Nanobody changes against a bacterial DUF6883 domain

The surface covered by this nanobody, on a bacterial DUF6883 domain-containing protein, took in a lysine-rich helical stretch, the faces of several strands and the end of the target chain. Every structure and every change in binding described here came from computation, not experiment.

Target sequence: MKIPNDSLAYIPPGKLTAHLLSETHSVGKSKAKLFRSIGYNELNISLLKEGLLSIAHNEEILDAQSSEHGVKYLVEGLLQTPAGGTLKIRTIWIIDKGQDRPRFVTAYPV

Starting nanobody (VHH): QVQLQESGGGLVQAGGSLRLSCAASGSTFRIAAMGWYRQAPGKQREFVAISASSGTYYAGSVKGRFTISRDNAKNTVYLQMNSLEPEDTAVYYCNVAVRFNEYWGQGTQVTVSA

Residues are numbered sequentially along each chain, not by an antibody scheme. At the start, the binder's framework lay against target Lys29, Lys33 and Leu34. CDR2 reached target Ile38, Leu87, Lys88, Pro109 and Val110, the last of which CDR1 also touched. CDR3 met target Lys31, Tyr108 and the strand surface around Asp63, Leu74 and Ile92.

Round 1. Against the running best, at this point the starting design, the A59I variant tied on predicted affinity. Neither alanine nor isoleucine at this CDR2 position kept a steady contact with the target, so the extra hydrophobic bulk apparently had nothing to rest on. The change was not kept.

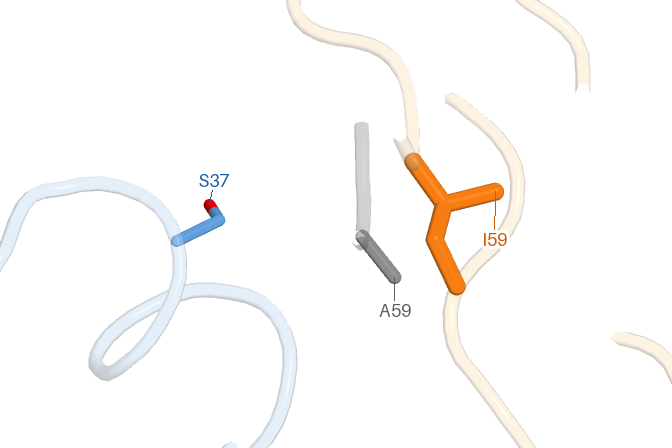
A59I near target Ser37, with the old side chain in gray, the new one in orange and target residues in blue. The close-ups each come from a single predicted structure, whose polar contacts are dashed; the text follows the consensus of the predictions, so the two can differ.

Round 2. Carrying R99G, the modelled complex appeared about as stable as the running best. Arg99 in CDR3 had formed a salt bridge with target Asp63 and a hydrogen bond from its backbone to target Tyr108. Glycine kept only the latter, while binder Ser53 gained a backbone hydrogen bond with target Val110. The salt bridge seemed dispensable, though with no gain from removing it, Arg99 stayed.

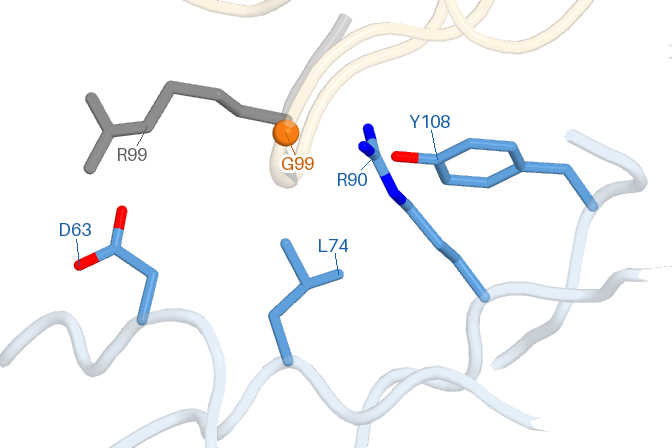
R99G with target Asp63, Leu74, Arg90 and Tyr108.

Round 3. Placed in the running best, Y57I was predicted to be strongly favorable to binding. Tyr57 in CDR2 had rested on target Ile38 and Leu87, and isoleucine reached these plus Leu34 and Pro109. Binder Ser54 also gained a hydrogen bond to the backbone of target Lys88. This patch of the target is nonpolar, and probably suited a pure hydrocarbon side chain better than one bearing a hydroxyl. The variant became the running best.

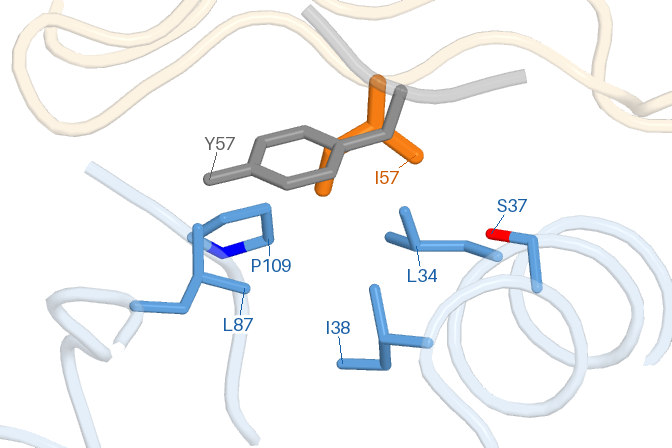
Y57I with target Leu34, Ser37, Ile38, Leu87 and Pro109.

Round 4. The Y58F variant's computed binding paralleled the running best. This CDR2 residue only grazed target Ser37, with or without its hydroxyl. Although next in sequence to position 57, it had little part in the interface, which likely explained the tie. Tyr58 was retained.

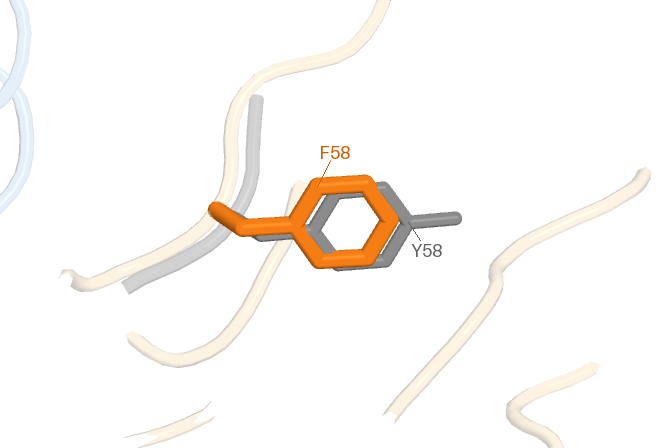
Y58F, with no target residue close enough to be drawn.

Round 5. Against the running best, the A32N variant came out level on predicted affinity. Ala32 in CDR1 had leaned on target Val110; asparagine did the same and added a hydrogen bond to target Arg90. An amide gives up bonds to water when it bonds to a protein, which may be why the new contact brought no net benefit. The change was dropped.

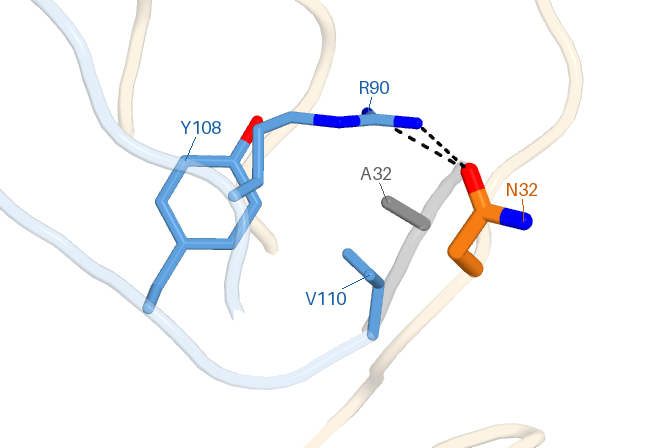
A32N with target Arg90, Tyr108 and Val110.

Round 6. Carrying F100D, the complex appeared far less stable in the prediction than the running best. Phe100 in CDR3 had been nestled among target Asp63, Ala64, Gln65, Lys72, Tyr73, Leu74 and Ile92. With aspartate, the binder could not be placed reliably, so its new contacts were unknown. A short, charged side chain would be expected to fit poorly against the leucine and isoleucine, and to repel Asp63. Phe100 stayed.

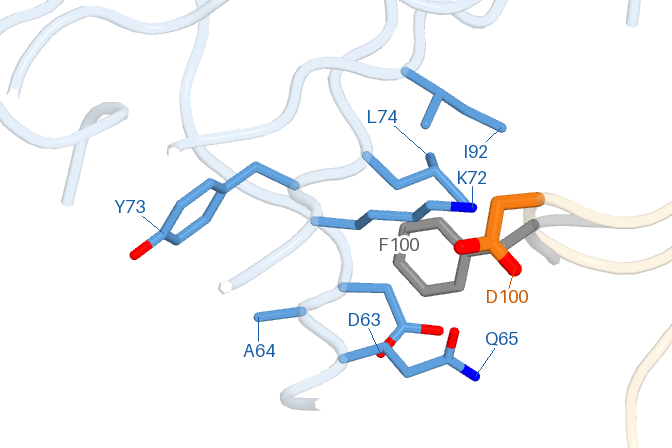
F100D laid onto the earlier design's pose, with target Asp63, Gln65, Lys72, Leu74 and Ile92 among the residues drawn.

Round 7. Placed in the running best, A97E was predicted to favor binding. Ala97 in CDR3 had touched target Tyr108. Glutamate preserved that contact and formed a salt bridge with target Lys31, while binder Glu102 lost its own bridge to that lysine. Since one pairing replaced another, the gain may have come from a better-placed charge, or from more negative charge facing this lysine-rich stretch. The running best now carried Y57I/A97E.

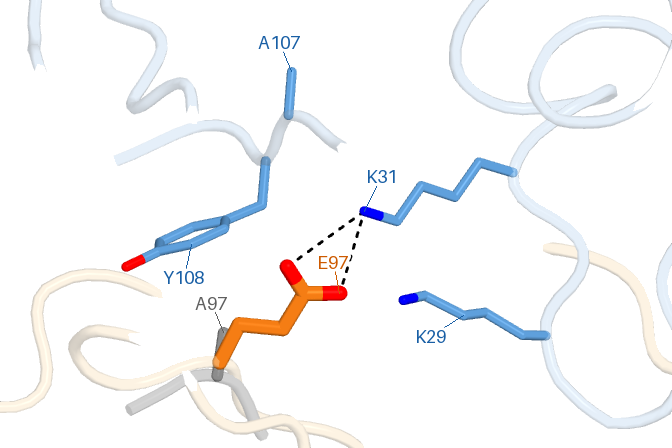
A97E with target Lys29, Lys31, Ala107 and Tyr108.

Round 8. The F100D variant, this time built on the design containing Glu97, was computed to underperform the running best by a wide margin. Once more, the ring's seat on the target strands was given up and no dependable binding arrangement emerged. The improvement at position 97 evidently could not make up for it, and the change was discarded.

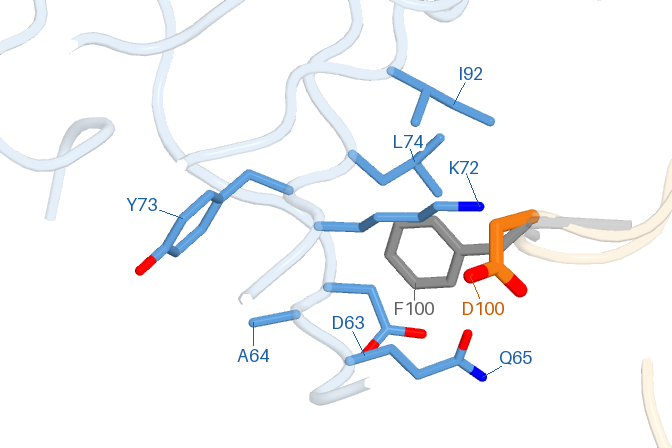
F100D laid onto the earlier design's pose, shown with target residues including Asp63, Tyr73, Leu74 and Ile92.

Round 9. Against the running best, the S54G variant tied on modelled affinity. Ser54 in CDR2 had lain against target Lys88 and made hydrogen bonds to the backbones of target Lys88 and Val110. Glycine merely brushed Val110, and binder Ile57 lost touch with target Leu87. Binder Ser53, however, picked up a hydrogen bond to the Val110 backbone, perhaps offsetting some of the loss. Ser54 was kept.

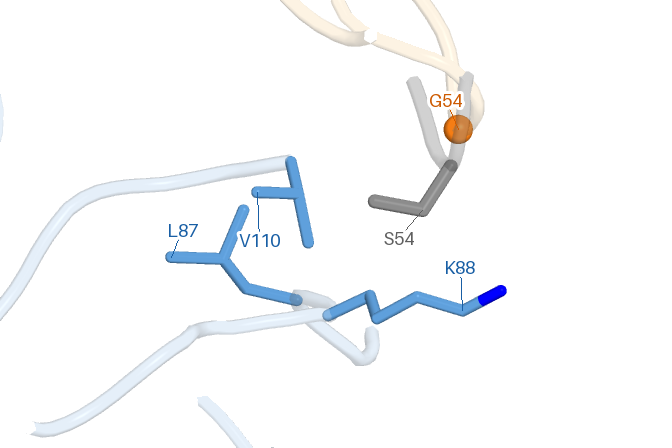
S54G with target Leu87, Lys88 and Val110.

Round 10. Carrying A33F, the predicted complex appeared much less stable than the running best. Ala33 in CDR1 had made only glancing contact with target Pro109 and Val110. Phenylalanine pressed on Pro109, and the binder shifted on the target. Some contacts formed, including a hydrogen bond from binder Tyr37 to target Ser30, but binder Glu46 lost its salt bridge with target Lys33 and binder Gln44 its hydrogen bond to the backbone of target Thr24. The ring seemed too large for the space, and Ala33 remained.

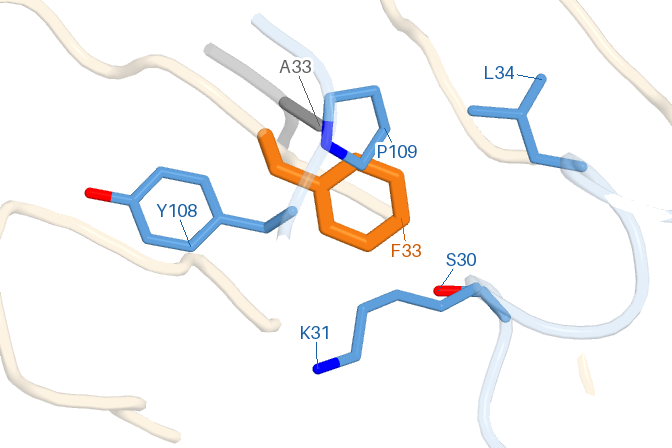
A33F, with the old binder laid onto the new pose, beside target Ser30, Lys31, Leu34, Tyr108 and Pro109.

Round 11. In the running best, F100V was predicted to be highly unfavorable to binding. Valine still touched target Gln65, Lys72, Leu74 and Ile92, but no longer reached Asp63, Ala64 or Tyr73. Binder Ala32 and Ser54 each lost a contact too, and new polar contacts from binder Gln44 and Glu102 did not compensate. Being nonpolar was apparently not enough here without the size to cover the site. The change was rejected.

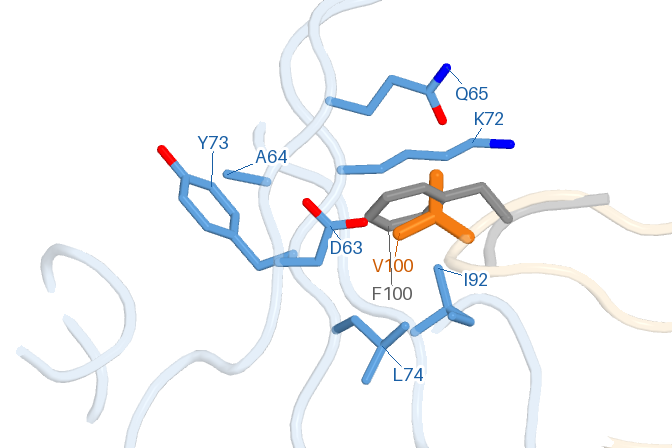
F100V with target Asp63, Ala64, Gln65, Lys72, Tyr73, Leu74 and Ile92.

Round 12. The I50F variant's computed binding underperformed the running best. Both side chains at this CDR2 position sat on target Pro109, so the ring found no new partner. Meanwhile binder Ser54 lost its hydrogen bond to the backbone of target Lys88, and binder Ile57 came away from target Leu87. The added bulk may have nudged the rest of CDR2 out of place. Ile50 stayed.

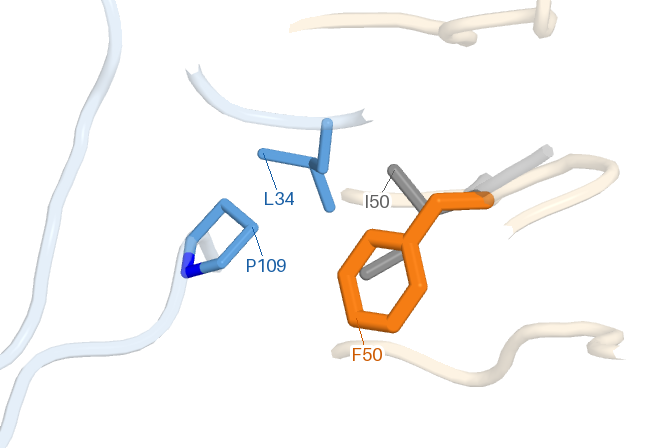
I50F with target Leu34 and Pro109.

Round 13. Against the running best, the S54D variant lost on predicted affinity. Aspartate gave up the serine's hydrogen bonds and only skimmed target Lys88 and Val110, forming no salt bridge with the lysine. Binder Ser53 again bonded to the Val110 backbone. Glycine had shed the same bonds without penalty, so the cost probably lay in the aspartate itself, an unpaired negative charge close to the target's backbone oxygens. The change was not adopted.

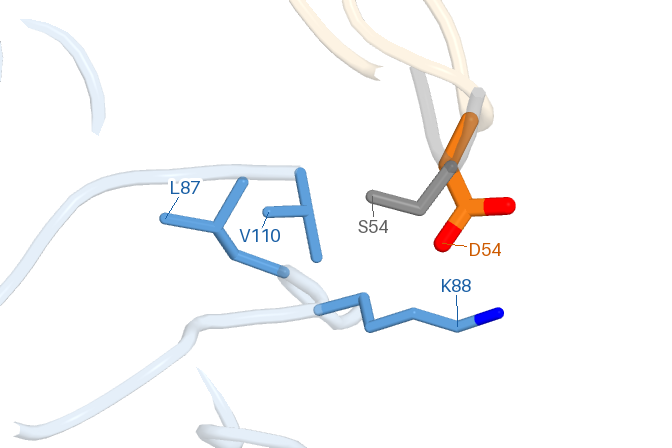
S54D with target Leu87, Lys88 and Val110.

Round 14. Carrying I57F, the modelled complex appeared as stable as the running best. In this comparison isoleucine rested on target Ile38 and Leu87, and phenylalanine added Leu34. Elsewhere, binder Arg45, Ser53 and Ala59 gained contacts and binder Gln44 lost one. A ring could therefore be accommodated, which suggested that the original tyrosine had been held back by its hydroxyl more than by its size. Ile57 was retained.

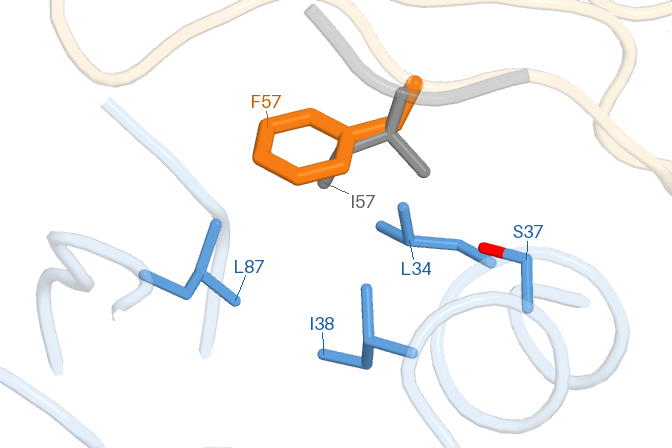
I57F with target Leu34, Ser37, Ile38 and Leu87.

Round 15. Placed in the running best, A33W was predicted to weaken binding greatly. Tryptophan reached target Leu34, Tyr108 and Pro109, much more than alanine had. But binder Ile50 lost its contact with Pro109, and the framework's links to target Thr24 and Lys33, the Gln44 hydrogen bond and the Glu46 salt bridge, broke as they had with phenylalanine. A large side chain here seemed to make its contacts at the expense of the surrounding fit. Ala33 stayed.

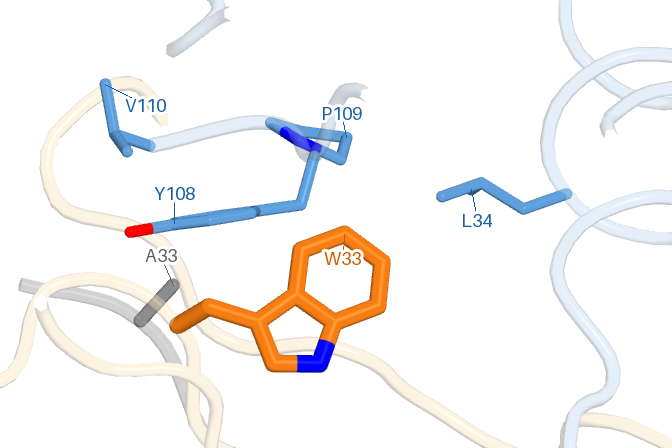
A33W with target Leu34, Tyr108, Pro109 and Val110.

Round 16. The F100M variant's predicted binding fell short of the running best, though not by the large margins seen with valine and aspartate. Methionine touched all the target residues that phenylalanine had. Binder Arg99 gained packing against target Asp63, while binder Glu46 lost packing against target Lys33. A long, flexible chain could span the site, but presumably filled it less snugly than a flat, rigid ring. Phe100 was kept.

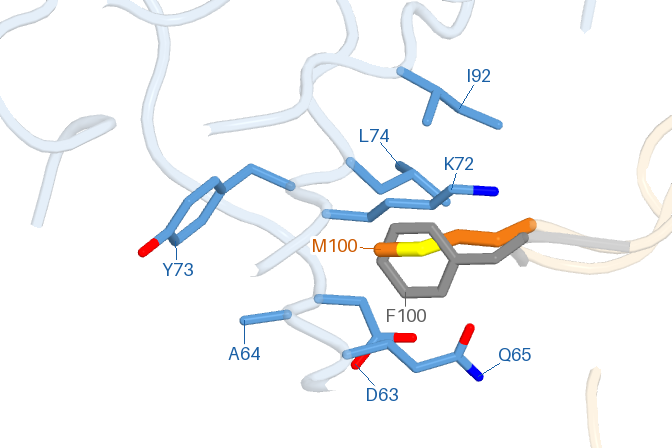
M100 in place of F100, with target Asp63, Ala64, Gln65, Lys72, Tyr73, Leu74 and Ile92.

Round 17. Against the running best, the A32P variant won on predicted affinity. Proline lay against target Val110 just as alanine had, so the contacts did not explain the gain. Its ring may have steadied CDR1 in a suitable shape or fitted the valine more closely, neither of which asparagine would be expected to do. The running best became A32P/Y57I/A97E.

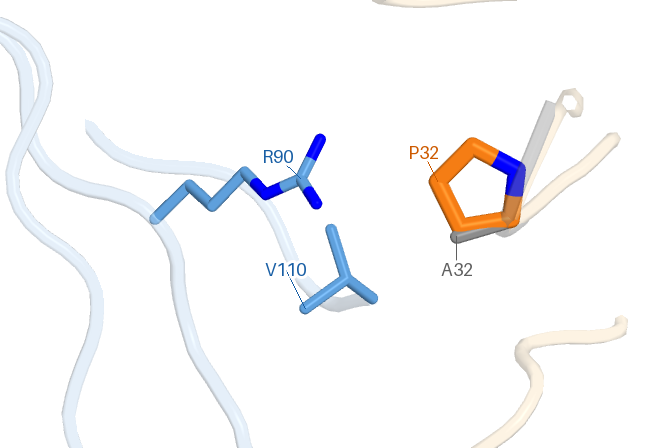
A32P with target Arg90 and Val110.

Round 18. Carrying V98P, the computed complex appeared less stable than the running best. Val98 in CDR3 had scarcely met target Tyr108, whereas proline's backbone made a hydrogen bond to target Arg90. Binder Ala52 and Ile57 gained contact with target Pro109, and the backbone of binder Glu97 bonded to Tyr108. These additions did not account for a loss; proline may have strained the loop that presents Glu97 and Phe100. Val98 remained.

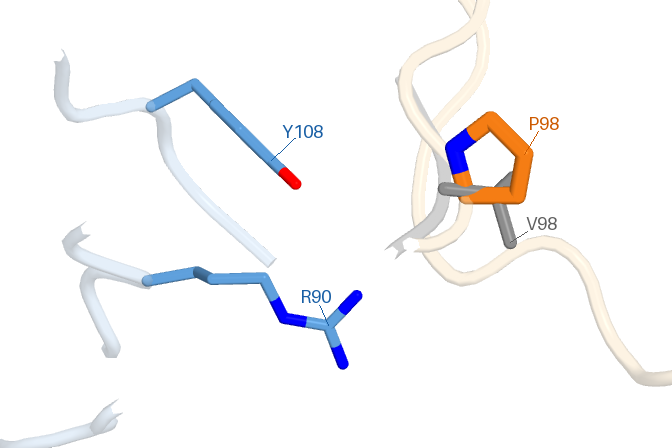
V98P with target Arg90 and Tyr108.

Round 19. Placed in the running best, S53K was predicted to be inconsequential for binding. Ser53 in CDR2 had been only just in contact with target Val110. Lysine formed a backbone-to-backbone hydrogen bond with it, but the long, charged side chain found no partner, which probably explained the tie. The change was not carried forward.

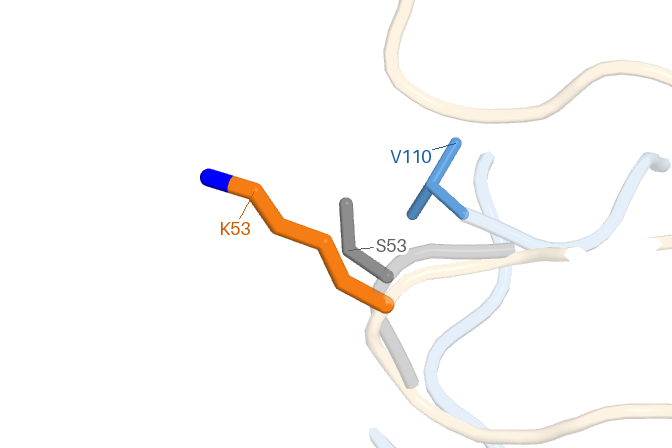
S53K with target Val110.

The best design overall was the one from round 17, A32P/Y57I/A97E. It was predicted to bind far better than the starting nanobody, and its interface was modelled with confidence.

Final nanobody: QVQLQESGGGLVQAGGSLRLSCAASGSTFRIPAMGWYRQAPGKQREFVAISASSGTIYAGSVKGRFTISRDNAKNTVYLQMNSLEPEDTAVYYCNVEVRFNEYWGQGTQVTVSA

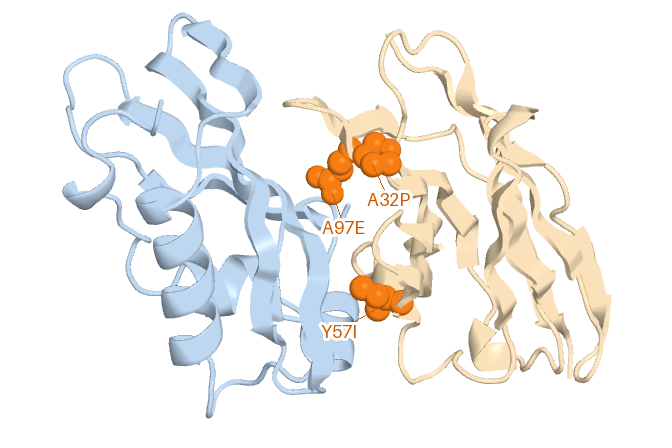
The whole final complex, with the target in pale blue, the binder in pale orange and the side chains that differ from the start as orange spheres.

For this target, the predictions favored two well-filled nonpolar sites. The strand surface around target Leu74 and Ile92 was best served by phenylalanine at binder position 100, with methionine weaker and valine or aspartate much weaker. The patch at target Ile38 and Leu87 called for a hydrophobic side chain without a hydroxyl at binder position 57, either isoleucine or phenylalanine.

Near the target's lysines, the predictions favored glutamate at binder position 97. In the final model it paired with target Lys29 and Lys31, while binder Glu102 paired with Lys29 and binder Glu46 with Lys33. Around target Pro109 and Val110, compact binder residues did best: proline at 32, alanine at 33, isoleucine at 50, and serine or glycine at 54. Binder positions 53, 58, 59 and 99 each tolerated the one change tried.

The predictions argued against large rings at binder positions 33 and 50, aspartate at 54, proline at 98 and any of the tested replacements for Phe100. Added contacts alone were a poor guide, and the favored changes were those that appeared to suit their site while leaving the surrounding fit largely intact.